# Refining an antibody against an Exiguobacterium phosphotransferase

The target is a phosphotransferase family protein from Exiguobacterium.

Target sequence: MNKEKTGATATVMTISDERVRKYFQASIEKQRITQEFRMLEELERTAIPTPNVYAVELEDSPFIEMQRVDGSELLELFEPERITDFLNAFATLHQRIHQQQSRVAPEWYDVTEHKIRHLSLELRLKAERLLQTLYVPQQQGLLHGDFHFQNILVTADETFVVIDWHDATTGPPIADVARTLLLLRTAGETTVYLSLIHISEPTR

Starting heavy (HC) and light (LC) variable domains, each numbered sequentially: VH: DVQLKQSGSSLVQPSQSLSVTCTVSGFPLVLHNIHWVRQSPGKGLEWLGVIRPLGSIRYNAAFISRLSITKDNSKSQVFFKMNSLQARDTAIYYCARGHGRGSGFSAMDYWGQGTSVTVSS VL: DIQVTQTPSSLSASLGGKVTITCKTSQDKNNVVAWYQHKPGKGPRLLIHYASYLEPGIPSRFSGSGSGRDYSFSISNLEPEDIATYYCLQGRRLATFGGGTKLEIK

Co-folded model of the target and the binder:
């Protein structure tokens, strides 16, 4: 069972039992919509469960048409007695993503360097130094960029389908783990401390 | 490098139990369904049940009273036990990995080598 | 508990020919149907999943189609190695094999 999601960038609408359309706000650049579509096309050829994609429309009311995933958000299935398997599945899925190579996703370093150019000079210089010290050229893989409990749908056969690939990059997995850690700490959920305990296990 | 390796007994007396261990490698057990299927003479293939990633189980109704499927994700092992065997339970028993994409429940892409079980009368 | 009717139960055909096997269910399965090849002394081999998606390494002369309650599986340009028993498997939460179709080549 998928929830309808209305976010800052898009609204998801069900058009049949098997299909949805993700409609983008007019302010979203067409290049970004095309990038997400191509990312999903590439992922169809991998072992990572993702929605299949069927079409992209860039004019007037831009959308991506994709498979409707009949499932629940992973967090909705949280039960205390299943916590270890729940978090093991979450961490293992993230690691499996990092083992993929992508020809479509942009370079993490380039994306990050572009983002820090908009900071004040003092902050930019500090951020550039940190970026250099965090660069790990030996370990490159696919990064999700927004990996958290609400971006995983669990089907009736317990397939864990990963959605919202709009922030995907290629780069060091530790950057993606750090991003997920930050996202879970700031989510405002009743289980924040529990998430902190269990995140430390998947990075090894 | 996906592999499912089966163990267990091959000769069973009537009313005894069958135990088979399926040890998997090359994929994370915690993310995949593992199905059990048997091939019997004259009946062909029968689906027996499935254990899902988070440990929930579904059994074929004809076998539910005498089947037990469990697993240990940390050891990458799935355990199959069937009680009260009779001569008609003579078959080859398989574990199989569920296909990992979406609505592929009925698709099993990798199979164990099989455990041949004879129930002497 | 889904009833699955697979027809025919046996089939005899010539090399180079084409055969079609059907699988009917008691309920609409939304294409959650797989087709298997089973040869004596070997384990089952998945050929097709989700009604029509050919597995990697399977020749294109194998095909599947259908929707709802009615599904078909075909082999064109029959070869000697195609001698086997073929099964459909249907289900979303529980699964049921069809009765099988034994293919012989005359």
């Amino acid at each position: 069972m998928n929830k309808e999601k209305t976010g800052a960038t898009a609204t998801v609408m069900t058009i049949s039992d098997e299909r949805v359309r993700k409609y983008f706000q007019a302010s979203i650049e067409k290049q970004r919509i095309t990038q997400e579509f191509r990312m999903l096309e590439e992922l169809e050829r991998t072992a990572i469960p993702t929605p299949n994609v069927y079409a992209v429309e860039l004019e007037d009311s831009p959308f991506i048409e994709m498979q409707r995933v009949d499932g629940s958000e992973l967090l909705e299935l949280f039960e205390p007695e299943r916590i270890t398997d729940f978090l093991n599945a979450f961490a293992t899925l993230h690691q499996r993503i990092h083992q993929q190579q992508s020809r479509v996703a942009p370079e993490w370093y380039d994306v990050t360097e572009h983002k820090i150019r908009h900071l004040s000079l003092e902050l930019r210089l500090k951020a550039e130094r940190l970026l250099q010290t965090l660069y790990v050229p030996q370990q490159q893989g696919l990064l999700h960029g927004d990996f958290h409990f609400q971006n995983i749908l669990v089907t009736a056969d317990e397939t864990f389908v990963v959605i919202d690939w709009h922030d995907a990059t290629t780069g060091p997995p530790i950057a993606d783990v750090a991003r997920t850690l930050l996202l879970l700490r700031t989510a405002g959920e009743t289980t924040v401390y529990l998430s902190l305990i269990h995140i430390s296990e998947p990075t090894r | 490098d996906v592999q499912l390796k089966q163990s267990g007994s091959s000769l069973v007396q009537p009313s005894q139990s069958l135990s088979v261990t399926c040890t998997v490698s090359g994929f994370p057990l915690v993310l995949h369904n593992i199905h059990w299927v048997r091939q019997s003479p004259g009946k062909g293939l029968e689906w027996l049940g499935v254990i899902r990633p988070l440990g929930s189980i579904r059994y074929n109704a004809a076998f539910i009273s005498r089947l037990s499927i469990t697993k240990d994700n940390s050891k990458s092992q799935v355990f199959f036990k069937m009680n009260s065997l009779q001569a008609r339970d003579t078959a080859i028993y398989y574990c199989a990995r569920g296909h990992g994409r979406g609505s592929g429940f009925s698709a099993m892409d990798y199979w164990g080598q099989g455990t041949s079980v004879t129930v002497s009368s | 508990d889904i009833q699955v009717t697979q027809t025919p139960s046996s089939l005899s055909a010539s090399l180079g020919g084409k055969v079609t096997i059907t699988c009917k269910t008691s309920q609409d399965k939304n294409n959650v149907v797989a087709w298997y090849q089973h040869k004596p002394g070997k384990g089952p081999r998945l050929l097709i999943h989700y009604a029509s998606y050919l597995e990697p390494g399977i020749p294109s002369r194998f095909s599947g189609s259908g929707s709802g309650r009615d599904y078909s599986f075909s082999i064109s340009n029959l070869e000697p190695e195609d001698i086997a028993t073929y099964y459909c498997l249907q289900g979303r939460r529980l699964a049921t094999f069809g009765g099988g179709t034994k293919l012989e080549i005359k």

Every structure and binding effect described here is a computed prediction, and none has been measured.

## 1. What does HC Pro53Tyr + HC Gly102Asn do?

HC Pro53, in CDR-H2, rests against Glu158 and Phe160 on a target strand. HC Gly102, in CDR-H3, grazes target Asp157 and Thr159. Both replacements add bulk.

Result: The candidate comes out behind in the prediction, and the starting design remains the parent. The model cannot place it reliably, so its contacts are unknown. Crowding is plausible at either position.

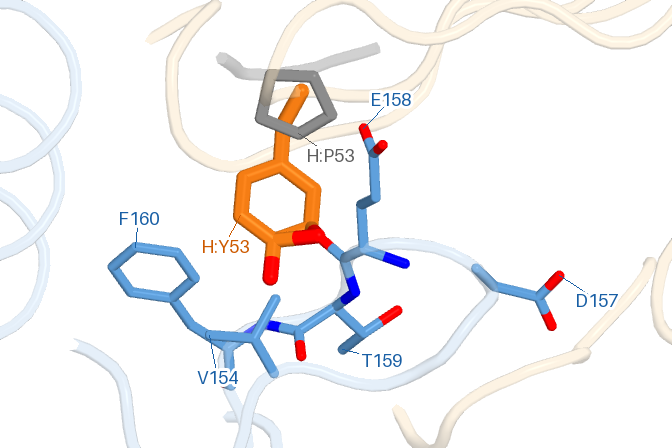
HC Pro53Tyr beside target Glu158 and Phe160, with the old side chain in gray, the new one in orange and target residues in blue. In every panel, a dashed line is a polar contact in that particular model; the description keeps to bonds found in a majority of the models.

## 2. How does HC Leu31Ala + LC Tyr50Asn fare?

HC Leu31, in CDR-H1, lies against target Ala89, Thr92 and Leu93 on a helix and also reaches Phe160. LC Tyr50 only brushes target Glu18.

Result: Predicted affinity is lower, so the parent stays. No dependable pose emerges. Alanine probably leaves the largely hydrophobic patch underfilled, though the LC replacement may contribute.

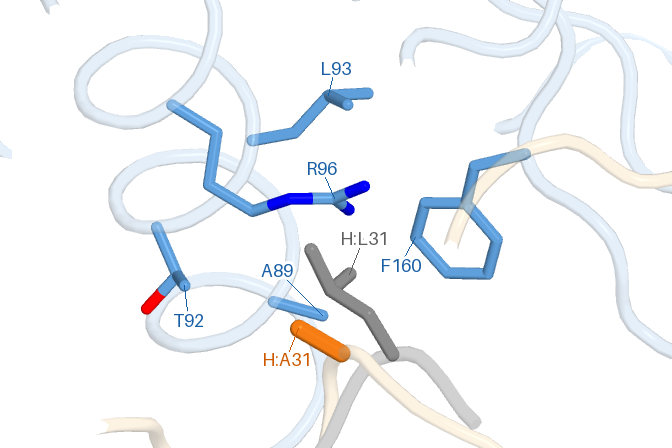
HC Leu31Ala with target Ala89, Thr92, Leu93, Arg96 and Phe160.

## 3. What follows from HC His32Glu + HC Arg101Gln + HC Phe105Thr?

HC His32 hydrogen-bonds to target Arg96. HC Arg101 leans on target Glu44 and hydrogen-bonds to Thr50, Asn52 and the backbone of Ile48 and Thr50. HC Phe105 skims target Asp157.

Result: This candidate is predicted to bind worse and is dropped. Its placement is uncertain. Glutamate could in principle pair with target Arg96, but any benefit may be outweighed by disturbing the existing hydrogen bonds.

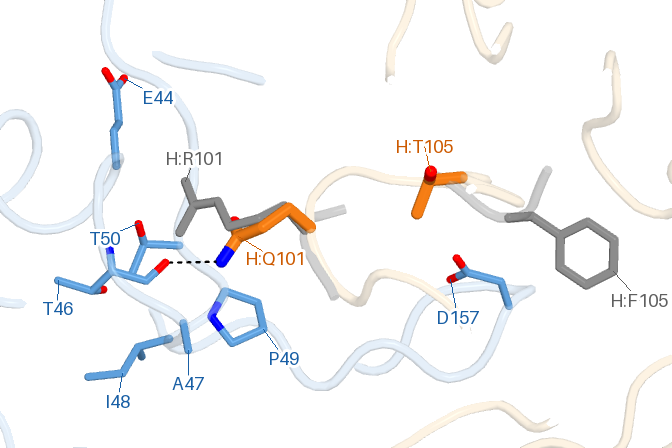
HC Arg101Gln and HC Phe105Thr with target Glu44, Ile48, Thr50 and Asp157.

## 4. What happens with HC Val30Ile + HC Gly100Gln?

HC Val30 sits on the target helix at Asn88, Ala89 and Thr92. HC Gly100, which has no side chain, is just within reach of target Pro49 and Thr159.

Result: The candidate comes out far ahead in the prediction and becomes the parent. HC Ile30 covers the same helix residues with an extra methyl group, and HC Gln100 settles against target Pro49. Fuller packing at either site may explain the gain, which comes despite a lost hydrogen bond between framework HC Asn73 and target Asp85.

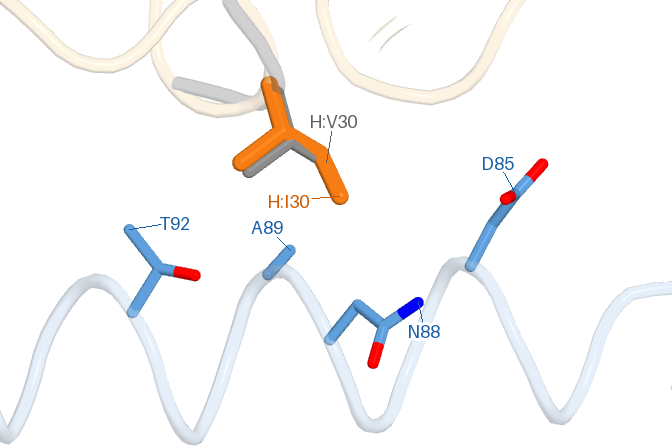
HC Val30Ile with target Asp85, Asn88, Ala89 and Thr92.

## 5. Where does HC Phe27Tyr + HC Leu54Phe + LC Asn31Ser lead?

HC Leu54 nestles against target Glu158 and Phe160, and its backbone hydrogen-bonds to Arg82 and Glu158. HC Phe27 has only glancing contact with target Arg96, as does LC Asn31 with target Glu18.

Result: Predicted affinity is far lower, and the parent is kept. The model finds no convincing arrangement. A rigid ring at HC 54 may fit poorly where leucine sat, but the other replacements cannot be excluded.

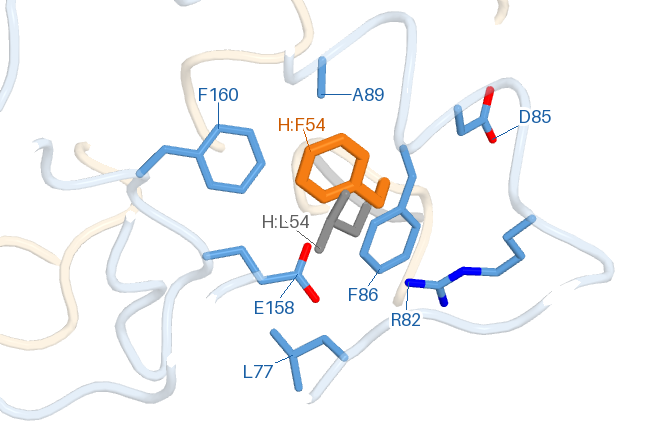
HC Leu54Phe, overlaid on the parent's pose, with target Arg82, Phe86, Glu158 and Phe160.

## 6. What does HC Asn33Phe + HC Gly104Asn change?

HC Asn33 hydrogen-bonds to the backbone of Asp157, in a target loop. HC Gly104 lies at the fringe of target Thr155 and Asp157.

Result: The candidate is predicted to bind much worse and is set aside. HC Phe33 touches target Asp157 but cannot make the hydrogen bond, and HC Asn104 finds no lasting partner. HC Pro53 loses target Glu158, and HC Gln100 loses target Pro49.

New salt bridges from HC Arg52 and LC Arg93 to target Asp157 do not rescue the prediction. The lost hydrogen bond and packing may matter more than exposed charge pairs.

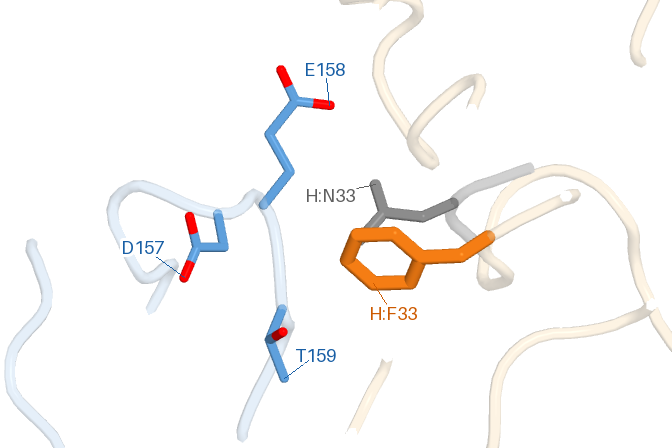
HC Asn33Phe with target Asp157, Glu158 and Thr159.

## 7. How does HC Ile30Leu + HC Arg52Glu compare?

HC Ile30 covers target Asn88, Ala89 and Thr92, and leucine would shift its branch point. HC Arg52 lies along target Asp157 and Glu158, and glutamate would reverse its charge.

Result: The candidate falls far behind in the prediction, leaving the parent in place. There is no trustworthy pose to inspect. Repulsion between HC Glu52 and the acidic target residues is a likely cause, although the altered shape at HC 30 could also hurt.

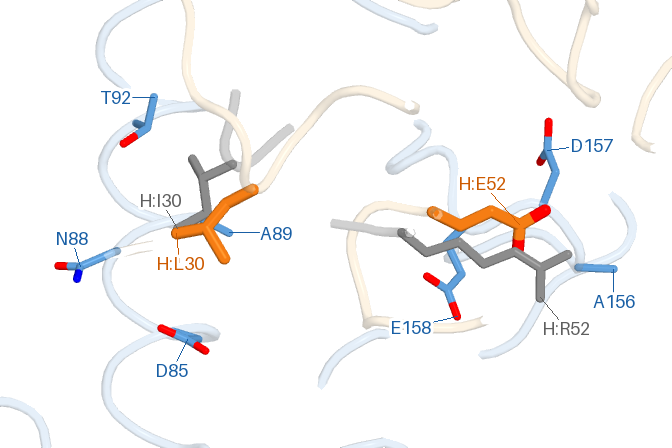
HC Ile30Leu and HC Arg52Glu with target Asn88, Ala89, Thr92, Asp157 and Glu158.

## 8. What comes of HC Phe27Ile + HC Ile30Lys?

Both positions belong to CDR-H1. HC Phe27 grazes target Arg96, while HC Ile30 presses against target Asn88, Ala89 and Thr92.

Result: Predicted affinity drops sharply, so neither replacement is kept. The binding geometry is unresolved. A flexible, charged lysine may cover the helix less well than isoleucine, and removing the HC Phe27 ring could unsettle the loop.

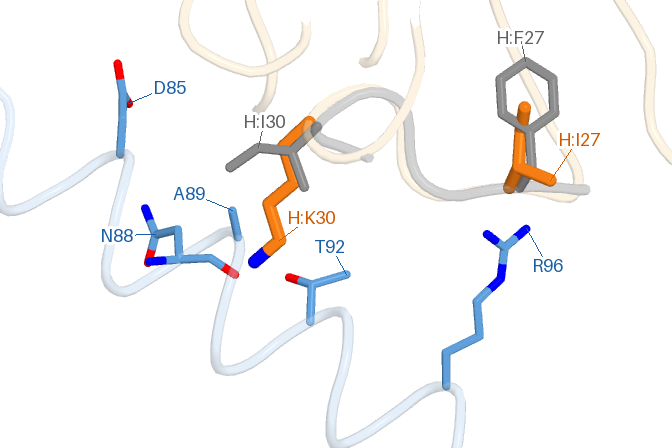
HC Ile30Lys and HC Phe27Ile, overlaid on the parent's pose, with target Asn88, Ala89, Thr92 and Arg96.

## 9. What is the effect of HC Pro53Ala + HC Arg58Lys + HC Gly102Ala?

HC Pro53 contacts target Glu158 and Phe160, and HC Arg58 has no consistent target partner. In this parent, HC Gly102 brushes target Gln67.

Result: The candidate is predicted to bind better and takes over as parent. HC Ala53 retains target Phe160, HC Ala102 reaches target Val161, and HC Lys58 stays unengaged. HC Gln100 trades target Pro49 for a hydrogen bond to Thr159, while HC Arg101 loses its bonds to the backbone of target Ile48 and Thr50.

The new hydrophobic contact at HC 102 may help, and alanine may suit both sites better than the bulkier residues of candidate 1. No replacement is tested alone.

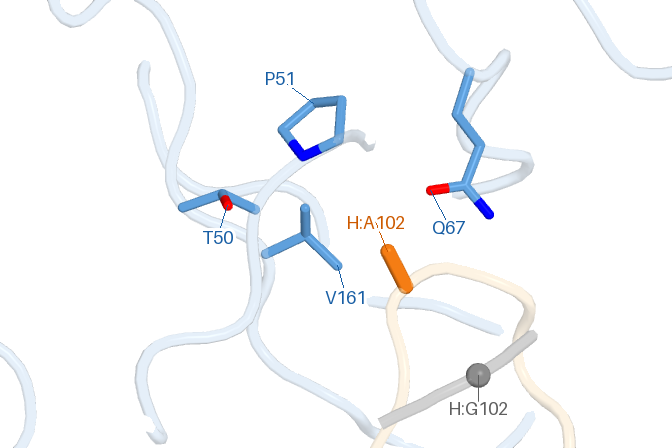
HC Gly102Ala, with the earlier binder overlaid on the candidate's pose, beside target Thr50, Pro51, Gln67 and Val161.

## 10. How does HC Ser56Thr + HC Arg101Thr turn out?

HC Ser56 hydrogen-bonds to target Glu158. HC Arg101 now makes only marginal contact, with target Thr159.

Result: Predicted affinity is higher, and this candidate becomes the parent. HC Thr56 preserves the hydroxyl and its bond, and HC Thr101 remains marginal. HC Arg52 gains a hydrogen bond to the backbone of target Ala156, while HC Gln100 loses its bond to target Thr159. These contacts do not clearly explain the gain, though they suggest the long arginine at HC 101 is dispensable in this parent.

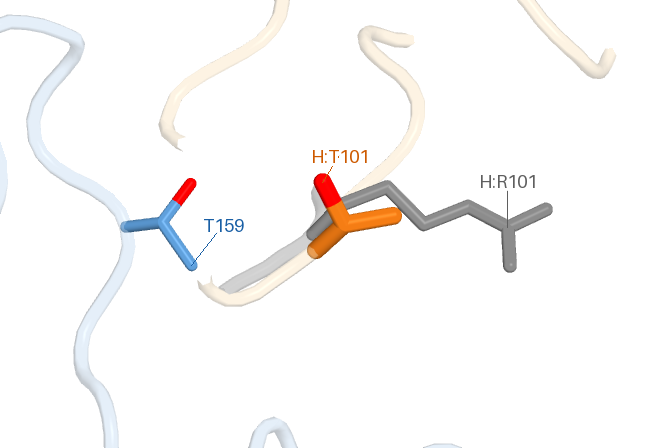
HC Arg101Thr beside target Thr159.

## 11. What does HC Leu31Ile + HC Ala102Ile + HC Phe105Ile bring?

HC Leu31 spans target Ala89, Thr92, Leu93 and Phe160. HC Ala102 meets target Val161, and HC Phe105 skims target Asp157.

Result: The prediction puts this candidate far behind, and the parent stands. HC Ile31 keeps the same partners, HC Ile102 adds target Gln67, and HC Ile105 rests on target Asp157. Elsewhere, however, HC Ile30 loses target Thr92, HC Ala53 loses target Phe160, and HC Gln100 loses target Thr159. The isoleucines may make their own contacts at the cost of displacing their neighbors.

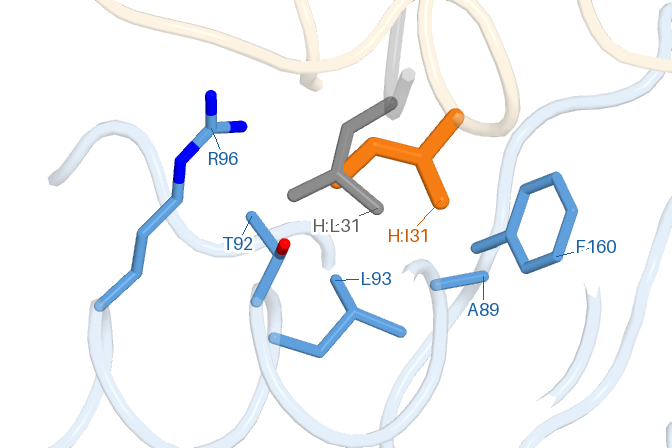
HC Leu31Ile with target Ala89, Thr92, Leu93, Arg96 and Phe160.

## 12. What happens with HC Arg52Tyr + HC Gln100Met?

HC Arg52 lies along target Asp157 and Glu158 and hydrogen-bonds to the Ala156 backbone. HC Gln100 rests against target Pro49 and Thr159.

Result: Predicted affinity is about the same, and the parent is retained. HC Tyr52 covers both acidic residues without the hydrogen bond, and HC Met100 keeps only target Thr159. HC Ala53 loses a backbone hydrogen bond to target Glu158. Positive charge at HC 52 therefore seems optional, perhaps because a broad ring covers the same surface, though the replacements could offset each other.

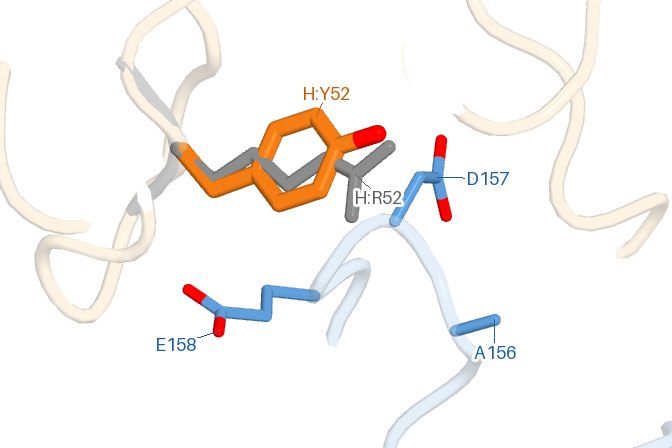
HC Arg52Tyr with target Ala156, Asp157 and Glu158.

## 13. How does HC Ser106Leu + LC Ala95Val fare?

HC Ser106, in CDR-H3, just reaches target Asp157. LC Ala95, in CDR-L3, makes no sustained contact with the target.

Result: The candidate comes out level in the prediction and is not carried forward. HC Leu106 now lies against target Asp157, while LC Val95 remains unengaged. A hydrophobic side chain probably gains little by touching a charged loop residue.

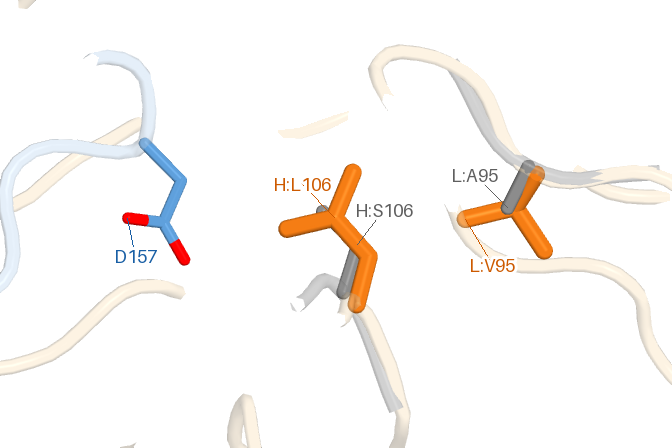
HC Ser106Leu and LC Ala95Val, shown with target Asp157.

## 14. What follows from HC Arg52Lys + HC Leu54Ala + LC Asn31Leu?

HC Arg52 engages target Ala156, Asp157 and Glu158. HC Leu54 fits against target Phe86, Glu158 and Phe160, with backbone hydrogen bonds to Arg82 and Glu158. LC Asn31 grazes target Glu18.

Result: The candidate is predicted to bind far worse, so the parent stays. HC Lys52 reproduces the arginine's contacts, and LC Leu31 has no stable partner. HC Ala54 loses target Phe160 and the bond to Arg82. HC Leu31 and HC Ala53 also lose target Phe160, and HC His32 loses its bond to target Arg96. Shortening HC 54 plausibly loosens the whole hydrophobic cluster, although that replacement is not isolated.

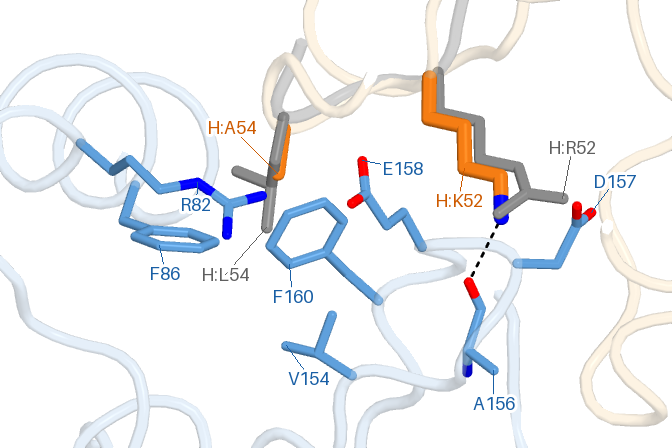
HC Leu54Ala and HC Arg52Lys with target Arg82, Phe86, Ala156, Asp157, Glu158 and Phe160.

## 15. What does HC Arg52Asn + HC Thr56Pro do?

HC Arg52 runs along target Asp157 and Glu158 to hydrogen-bond with the Ala156 backbone. HC Thr56 hydrogen-bonds to target Glu158.

Result: Predicted affinity is lower, and the parent is kept. The shorter HC Asn52 reaches only target Glu158, which HC Pro56, lacking a hydroxyl, merely brushes. HC Ala53 also loses its backbone bond to that glutamate. The weakened network probably outweighs any relief from HC Arg97 no longer sitting near the like-charged target Arg96.

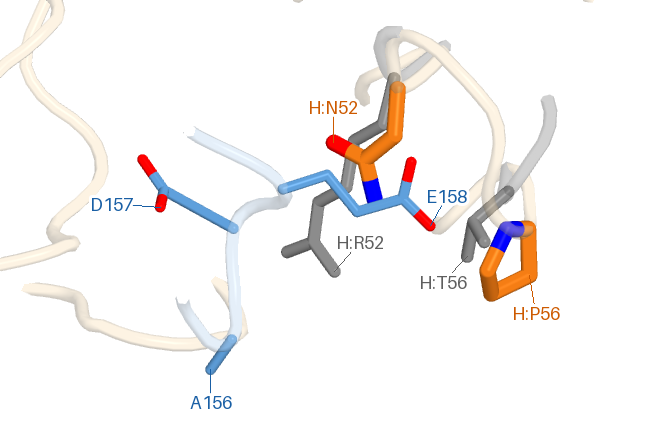
HC Arg52Asn and HC Thr56Pro with target Ala156, Asp157 and Glu158.

## The best design

Candidate 10 is the best overall and is predicted to bind far better than the start. Its modelled interface is confident. It carries HC Val30Ile + Pro53Ala + Ser56Thr + Arg58Lys + Gly100Gln + Arg101Thr + Gly102Ala, with the LC unchanged.

Final sequences: VH: DVQLKQSGSSLVQPSQSLSVTCTVSGFPLILHNIHWVRQSPGKGLEWLGVIRALGTIKYNAAFISRLSITKDNSKSQVFFKMNSLQARDTAIYYCARGHQTASGFSAMDYWGQGTSVTVSS VL: DIQVTQTPSSLSASLGGKVTITCKTSQDKNNVVAWYQHKPGKGPRLLIHYASYLEPGIPSRFSGSGSGRDYSFSISNLEPEDIATYYCLQGRRLATFGGGTKLEIK

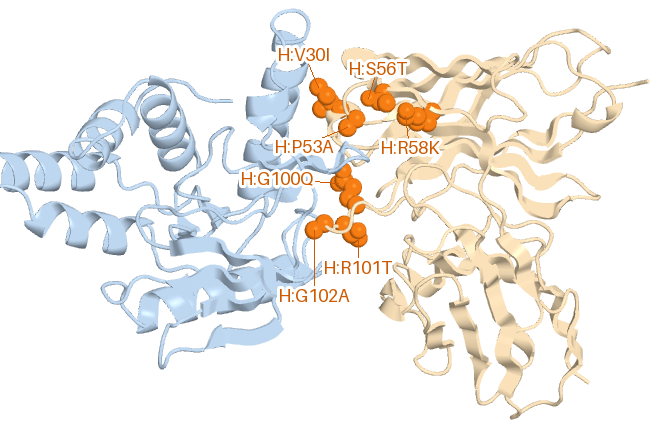
The whole final complex, with the target in pale blue, the binder in pale orange and side chains that differ from the start as orange spheres.

## What this target wants from a binder

Because the replacements always come in groups, these preferences are inferences.

The predictions favor well-fitted aliphatic side chains over the target helix and neighboring Phe160. HC Ile30 and HC Leu31 cover the face around target Ala89 and Thr92, while HC Leu31, HC Ala53 and HC Leu54 gather around target Phe160. HC Pro28 and HC His32 meet target Arg96 at the edge. The LC adds little beyond a hydrogen bond from LC Tyr50 to target Glu18.

Along target Ala156 to Glu158, the predictions favor hydrogen bonds: HC Asn33 to the Asp157 backbone, a hydroxyl at HC 56 to Glu158, and the backbone of HC 53 and 54 to Glu158. HC 52 appears to suit a large residue, arginine or possibly tyrosine. In CDR-H3, the favored pattern is a long, uncharged side chain at HC 100, near target Pro49 and Thr159, and a small alanine at HC 102 against target Val161.

The predictions argue against acidic or short residues at HC 52, lysine at HC 30, a ring in place of HC Asn33, and extra bulk at HC 53 or 102. They also discourage shrinking or reshaping the leucines at HC 31 and 54. New contacts are not expected to help much if they cost the packing around target Phe160 or the hydrogen bonds beside it.